# Side-chain choices in a minibinder for toxin Doc

The target is the toxin Doc from Streptomyces.

Target sequence: MDLHIDIRWLLDRQEELLGKDLGVRDYSGLVAAVARHRVNTPQLDMGTPDAYWRAAALLEQLVLLRPLPARNAYFAYGVAVAYIRASGEEIDDSFELWRDLITDIRALRLTVYDIADRMRSWSSNG

Starting binder sequence: SIKEIARRYVNGEIDGEETGEALKREAGIDLTRESSAEIEFTAIDEDITAEEKVDIIAEIARRN

Predicted structure:
């Protein structure tokens, strides 16, 4: 029941979010994001990843590898939000929260588990 | 004027809320939530110059 996406799904989100054909600078960054999010046992003692962990994997890879020529932060934000919602889960899409999260990811302060925990902390009853 | 507002925002002279207010007051532009987010994320873009950010943000604003 886990949602697994592919590069086409990411390219569709790029078109929706950015409007123009911006192109892709480095497809390997998209491949890496797809591969990372599909992992089923990222740590032996942590159980099967949920939608938030998989979105965190996508976000982290897109933020750090920057596969687009520009607008990678906006793309990564939109992809992560879209993934969580496509998985049937709720997420706060307040851009201030996501901007701060991305800043912390860039500072290499957060593991993928930390990123997912932060997202989960936002999705309380509101 | 739109470009000047964008420049002030990119330079850190005004924040995102002040930018939206300035666009509304000075240019009659009401940013959508999506355009506001796009502007905020353009400001933190690591792949473009400050001048490119100004141009992109002004373009986003003009679409509204």
């Amino acid at each position: 029941m886990d949602l697994h996406i592919d590069i086409r799904w990411l390219l569709d989100r790029q078109e929706e979010l950015l409007g123009k054909d911006l192109g892709v600078r480095d497809y390997s960054g998209l491949v890496a994001a797809v591969a990372r999010h599909r992992v089923n046992t990222p740590q032996l003692d942590m159980g099967t990843p949920d939608a938030y962990w998989r979105a965190a994997a996508l976000l982290e890879q897109l933020v750090l590898l920057r596969p687009l020529p520009a607008r990678n932060a906006y793309f990564a934000y939109g992809v992560a939000v879209a993934y969580i919602r496509a998985s049937g889960e709720e997420i706060d899409d307040s851009f201030e929260l996501w901007r701060d999260l991305i800043t912390d990811i860039r500072a290499l302060r957060l593991t993928v588990y930390d990123i997912a925990d932060r997202m989960r902390s936002w999705s309380s009853n509101g | 004027s739109i470009k000047e507002i964008a420049r002030r925002y990119v330079n850190g002279e005004i924040d995102g809320e002040e930018t939206g207010e300035a666009l509304k007051r000075e240019a009659g532009i009401d940013l959508t939530r999506e355009s506001s987010a796009e502007i905020e994320f353009t400001a933190i873009d690591e792949d473009i110059t400050a001048e490119e950010k100004v141009d992109i943000i002004a373009e986003i604003a003009r679409r509204n």

All structures and binding outcomes here are computed predictions, and none comes from an experiment.

## Helix 3 and the loop that follows it

The first mutant carries E46Q. In the starting binder, loop residue E46 lies against the target's R66 and R106 and forms salt bridges with them. In silico, the mutant performs about as well as the parent, meaning the best design so far, so E46 stays. Q46 still rests on these arginines and hydrogen bonds to R106, which may make up for the lost charge.

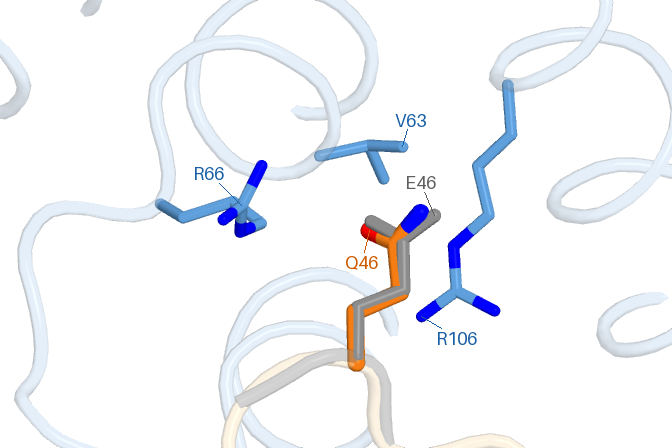
E46Q beside target R66 and R106, with the old side chain in gray, the new one in orange and target residues in blue. Only one of the repeated predictions is pictured each time, with dashes for its possible hydrogen bonds; the text counts only contacts that most of the models share.

F41L replaces a ring on binder helix 3 that sits among the target's A73, Y74, Y77, F95 and I102. The computed result is a tie, and the parent keeps F41. Leucine touches target Y74, Y77 and R99, while binder R33 picks up target D92 and S94 and binder A37 meets Y77. These additions may offset the smaller side chain.

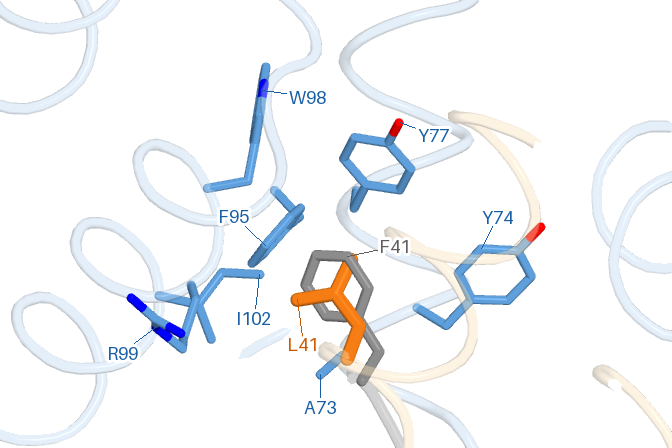
F41L among target A73, Y74, Y77, F95 and I102.

Binder I44 packs against target A73 and R99, and its backbone hydrogen bonds to R106. The I44Q mutant underperforms the parent in silico and is set aside. It cannot be placed reliably on the target, so its contacts are unknown. A polar amide is probably a poor substitute for a hydrocarbon side chain on this surface.

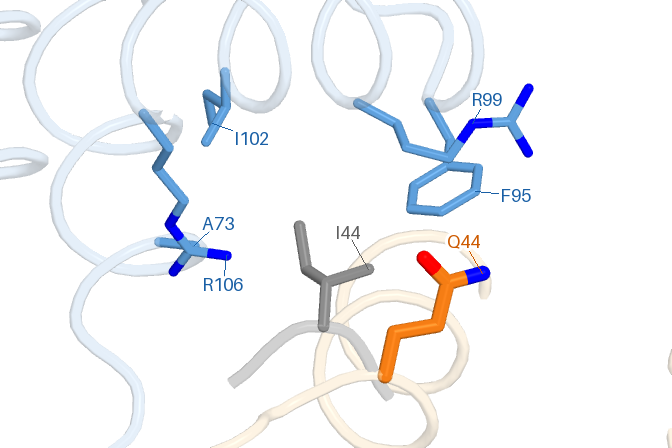
I44Q with target A73, F95, R99 and R106.

E38F removes a binder glutamate that forms a salt bridge with target R71 and leans on Y74. Predicted performance hardly moves, and the mutation is not kept. F38 lies against the same residues, and binder F41 gains contact with target R99. An aromatic ring can pack well against arginine and tyrosine, which plausibly compensates for the missing ion pair.

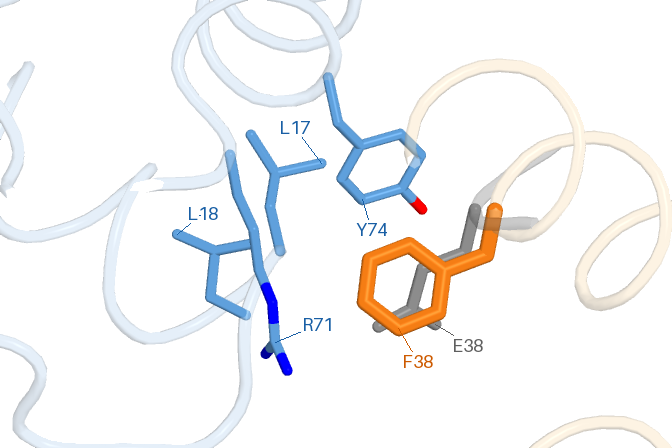
E38F near target L17, R71 and Y74.

A37I enlarges a helix 3 residue whose methyl group touches target F95. This mutant outperforms the parent in silico and takes its place. I37 packs against target Y77, and binder I44 now meets F95. There are apparent costs: I44 loses target A73 and its backbone hydrogen bond to R106, while binder E40 gives up a salt bridge with target R99 and sits near the like-charged E96. The added hydrophobic packing seems to outweigh them.

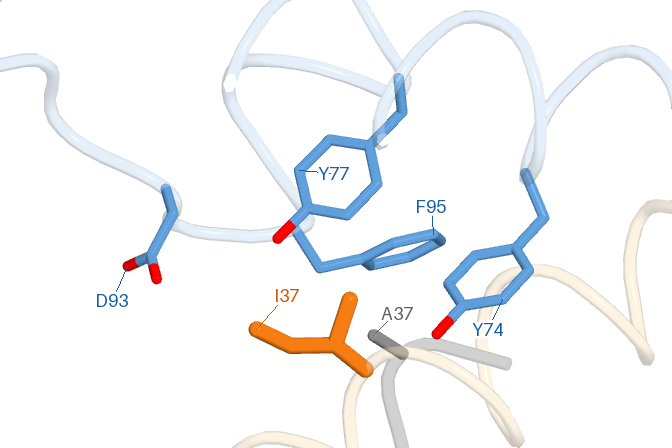
A37I with target Y74, Y77, D93 and F95.

## Around the target's R71 loop

On binder helix 4, I56 rests against target R71, and I56L changes where its side chain branches. The mutant is level with the parent in silico, so I56 remains. L56 only grazes R71, suggesting that looser packing here costs little in this parent.

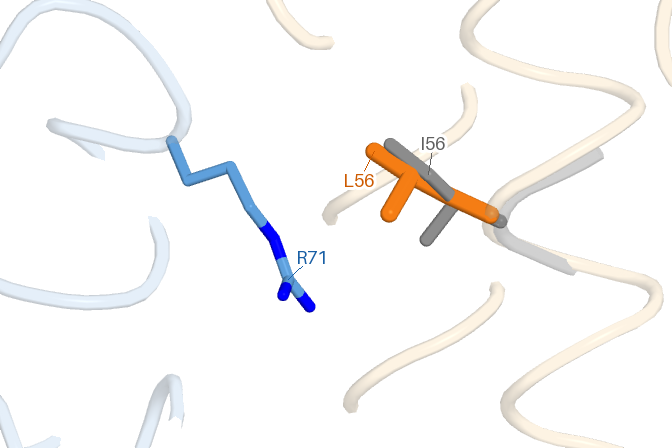
I56L beside target R71.

D47Y alters a binder loop aspartate that pairs with the charge of target R66, touches A70 and hydrogen bonds to N72. The prediction shows neither gain nor loss, and D47 is retained. Tyrosine lies along R66 and hydrogen bonds to it, apparently a fair exchange for the aspartate's contacts.

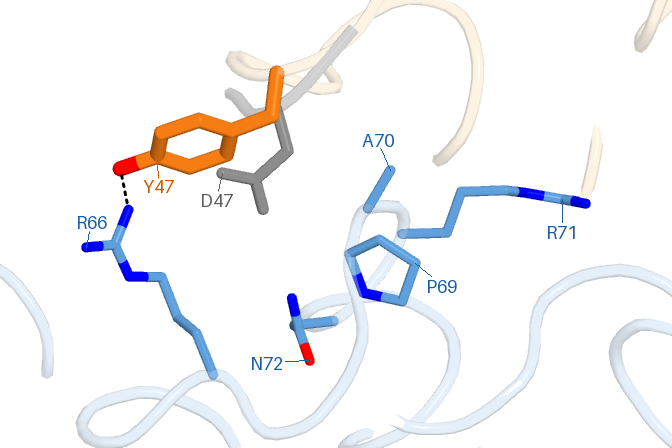
D47Y with target R66, A70 and N72.

In the same binder loop, D45 hydrogen bonds to the backbone of target R71 and packs against that residue. With D45I, the mutant underperforms the parent by a wide margin in silico and is discarded. No dependable model of the complex emerges. Isoleucine's side chain cannot form hydrogen bonds, so the likely cause is the loss of a link that positions the loop.

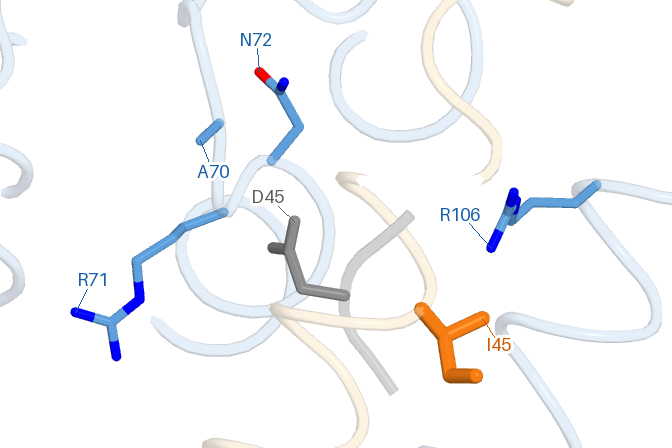
D45I with target A70, R71 and N72.

## Along helix 3

E40Q takes the charge off a binder residue that touches target F95 and lies close to the acidic E96. In silico the mutant outperforms the parent, and Q40 is carried forward with I37. Glutamine preserves the F95 contact. Because the side chains are nearly the same size, relief of repulsion from E96 is the simplest explanation.

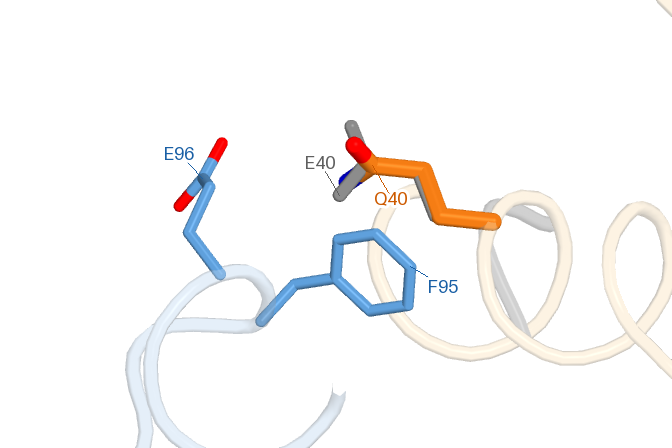
E40Q beside target F95 and E96.

Binder E34 makes no lasting contact with the target, and E34G removes its side chain. The computed outcome is essentially unchanged, and the parent stands. Glycine does not engage the target either, consistent with a position that contributes little to the interface.

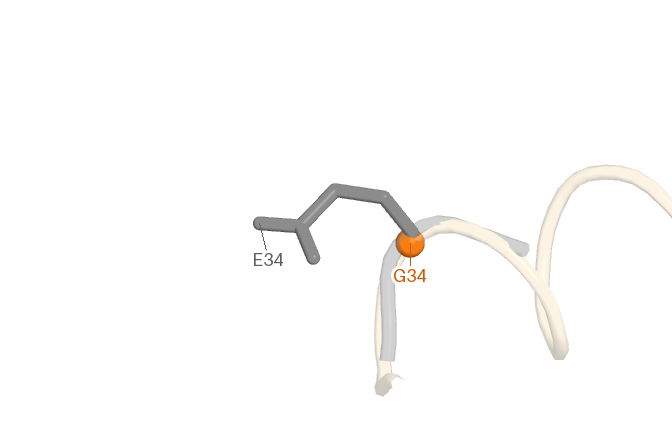
E34G on the binder, with no target residue close enough to be drawn.

## Facing the target's arginines

I48M changes a binder loop residue that only brushes target A70. The mutant outperforms the parent in silico, so M48 joins I37 and Q40 in the new parent. Methionine packs against target R71. Its longer, unbranched side chain probably reaches a surface that isoleucine cannot.

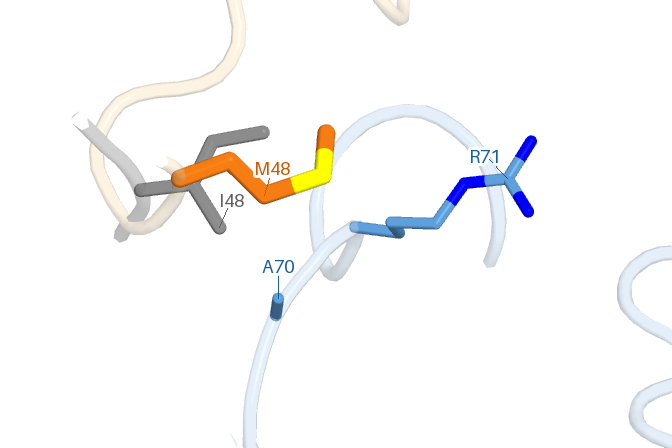
I48M beside target A70 and R71.

E38D shortens by one methylene the binder side chain that pairs with target R71 and touches Y74. Here the mutant underperforms in silico, and E38 stays. D38 keeps the salt bridge and the packing, and binder T42 even gains a hydrogen bond to R71, so the contacts do not explain the result. Since phenylalanine is tolerated in an earlier parent, reach may matter more than charge.

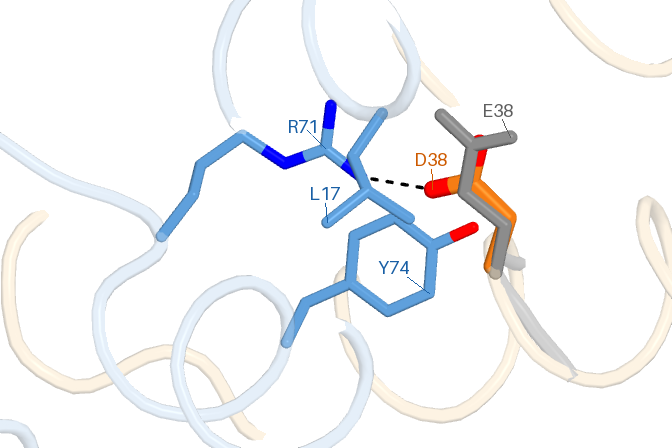
E38D near target L17, R71 and Y74.

In the current parent, binder E46 forms a salt bridge with target R106. The E46G mutant matches the parent in silico and is not adopted. Glycine has no persistent contact with the target. Taken with E46Q, this suggests that the salt bridge adds little, as is common for ion pairs that compete with water.

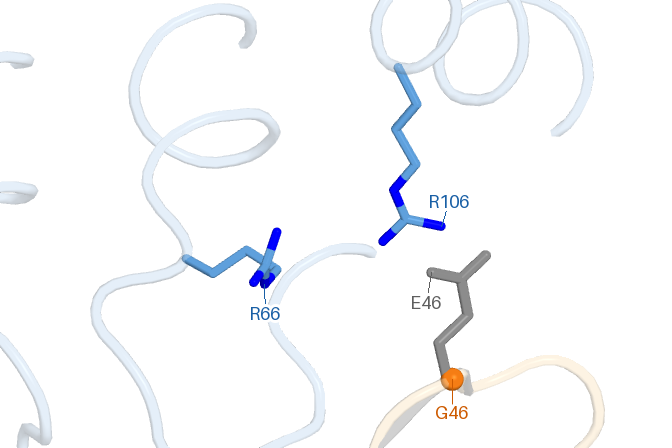
E46G with target R66 and R106.

M48W puts a bulky indole where the binder's methionine lies against target R71. In silico it underperforms the parent, which keeps M48. Tryptophan touches target A70 and R71, binder I44 regains its backbone hydrogen bond to target R106, and binder D47 reaches target R25 and P69. However, binder I56 loses its packing against R71. The large ring may disturb the fit around that arginine by more than the new contacts repay.

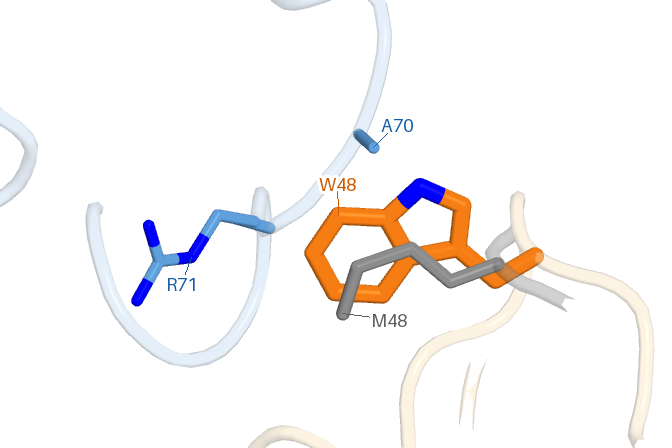
M48W beside target A70 and R71.

## The hydrophobic patch around target F95

Q40Y introduces an aromatic ring where the binder's glutamine touches target F95. Mutant and parent come out about even in silico, leaving Q40 in place. Tyrosine also rests on F95. Both residues are neutral, which supports the idea that avoiding negative charge matters more here than size.

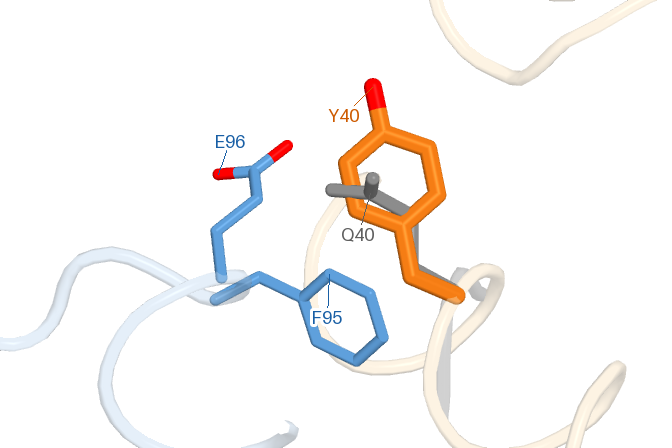
Q40Y beside target F95 and E96.

Binder F41 still sits among target A73, Y74, Y77, F95 and I102, and F41H gives it a smaller, more polar ring. The prediction is much the same as for the parent, so F41 is kept. Histidine holds on to Y74, Y77 and F95, while binder T42 gains a hydrogen bond to target R71. As with leucine, partial coverage of the patch plus a new contact nearby appears to suffice.

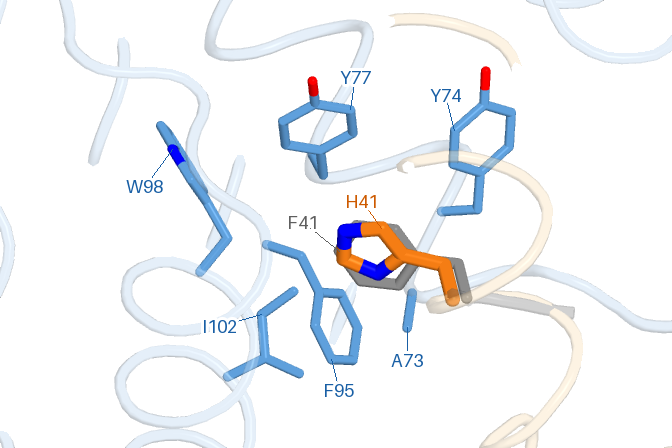
F41H among target A73, Y74, Y77, F95 and I102.

I44M replaces a branched binder side chain that now contacts target F95 and R99. The mutant ties with the parent in silico and is not carried forward. Methionine packs against the same residues. Set beside I44Q, this suggests that the position needs nonpolar character more than a particular shape.

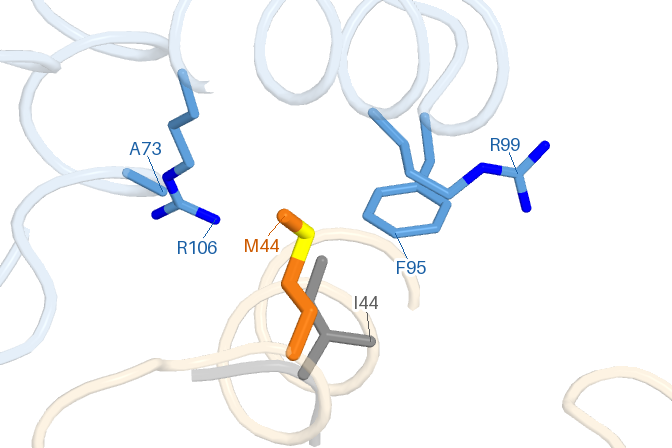
I44M with target A73, F95, R99 and R106.

## The backbone and side chain of target R71

D45P places proline where the binder's aspartate hydrogen bonds to the backbone of target R71. The mutant greatly underperforms the parent in silico and is dropped. Its position on the target is too uncertain for contacts to be read. Proline may distort the loop, but the similar result with isoleucine points to a shared cause, the loss of the aspartate's hydrogen bond.

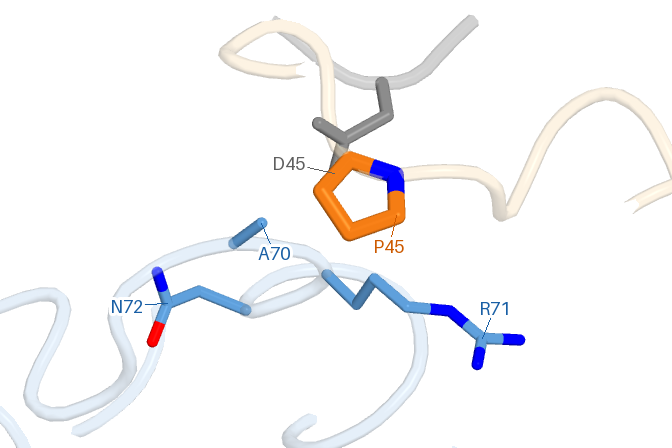
D45P laid onto the parent's pose, with target A70, R71 and N72.

I56L is now made in the parent carrying I37, Q40 and M48, where binder I56 packs against target R71. The mutant outperforms this parent in silico, and the mutation is kept. L56 packs against R71, which it only grazes in the earlier I56L mutant. Binder M48 touches the same arginine and may help leucine fit, although the two parents also differ at position 40, so the cause is not isolated. A mutation that is neutral in one background can evidently help in another.

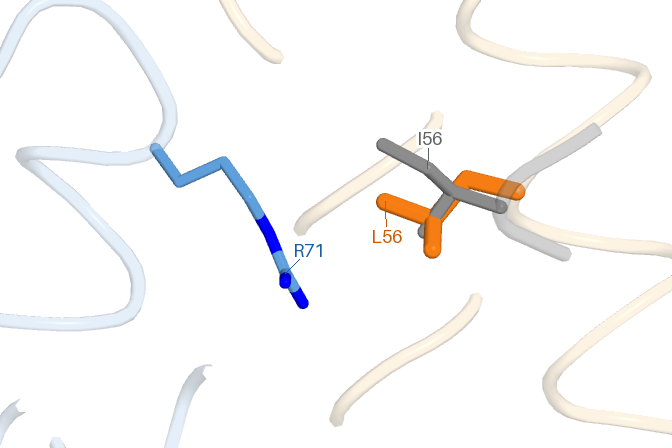
I56L on binder helix 4, next to target R71.

## What Doc asks of a binder

The best design combines A37I, E40Q, I48M and I56L. It outperforms the starting binder by a large margin in silico, and its interface is predicted with confidence.

Final binder sequence: SIKEIARRYVNGEIDGEETGEALKREAGIDLTRESSIEIQFTAIDEDMTAEEKVDLIAEIARRN

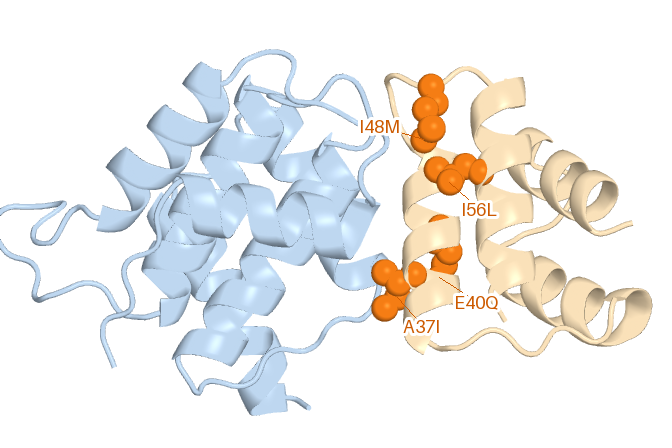
The whole final complex, with the target in pale blue, the binder in pale orange and side chains that differ from the start as orange spheres.

The predictions favor, above all, keeping aspartate at binder position 45, where it hydrogen bonds to the backbone of target R71. Around that arginine they favor methionine at 48, leucine at 56 in the background that includes Q40 and M48, and glutamate at 38, where phenylalanine is also tolerated.

On helix 3, the predictions favor nonpolar side chains against the target's Y74, Y77 and F95. Isoleucine is preferred to alanine at binder position 37, and isoleucine or methionine suits 44. Phenylalanine at 41 spans the patch, though leucine and histidine do about as well. Position 40, near target E96, is better neutral, as glutamine or tyrosine.

Binder E46 and D47 form modelled salt bridges with target arginines, yet each can be replaced with little predicted effect, as can E34, which lies off the interface. Binder R33 pairs with target D93, but its importance is untested. The choices to avoid, by these predictions, are isoleucine or proline at 45, a polar amide at 44, a shortened acid at 38, a negative charge at 40 and a ring as bulky as tryptophan at 48.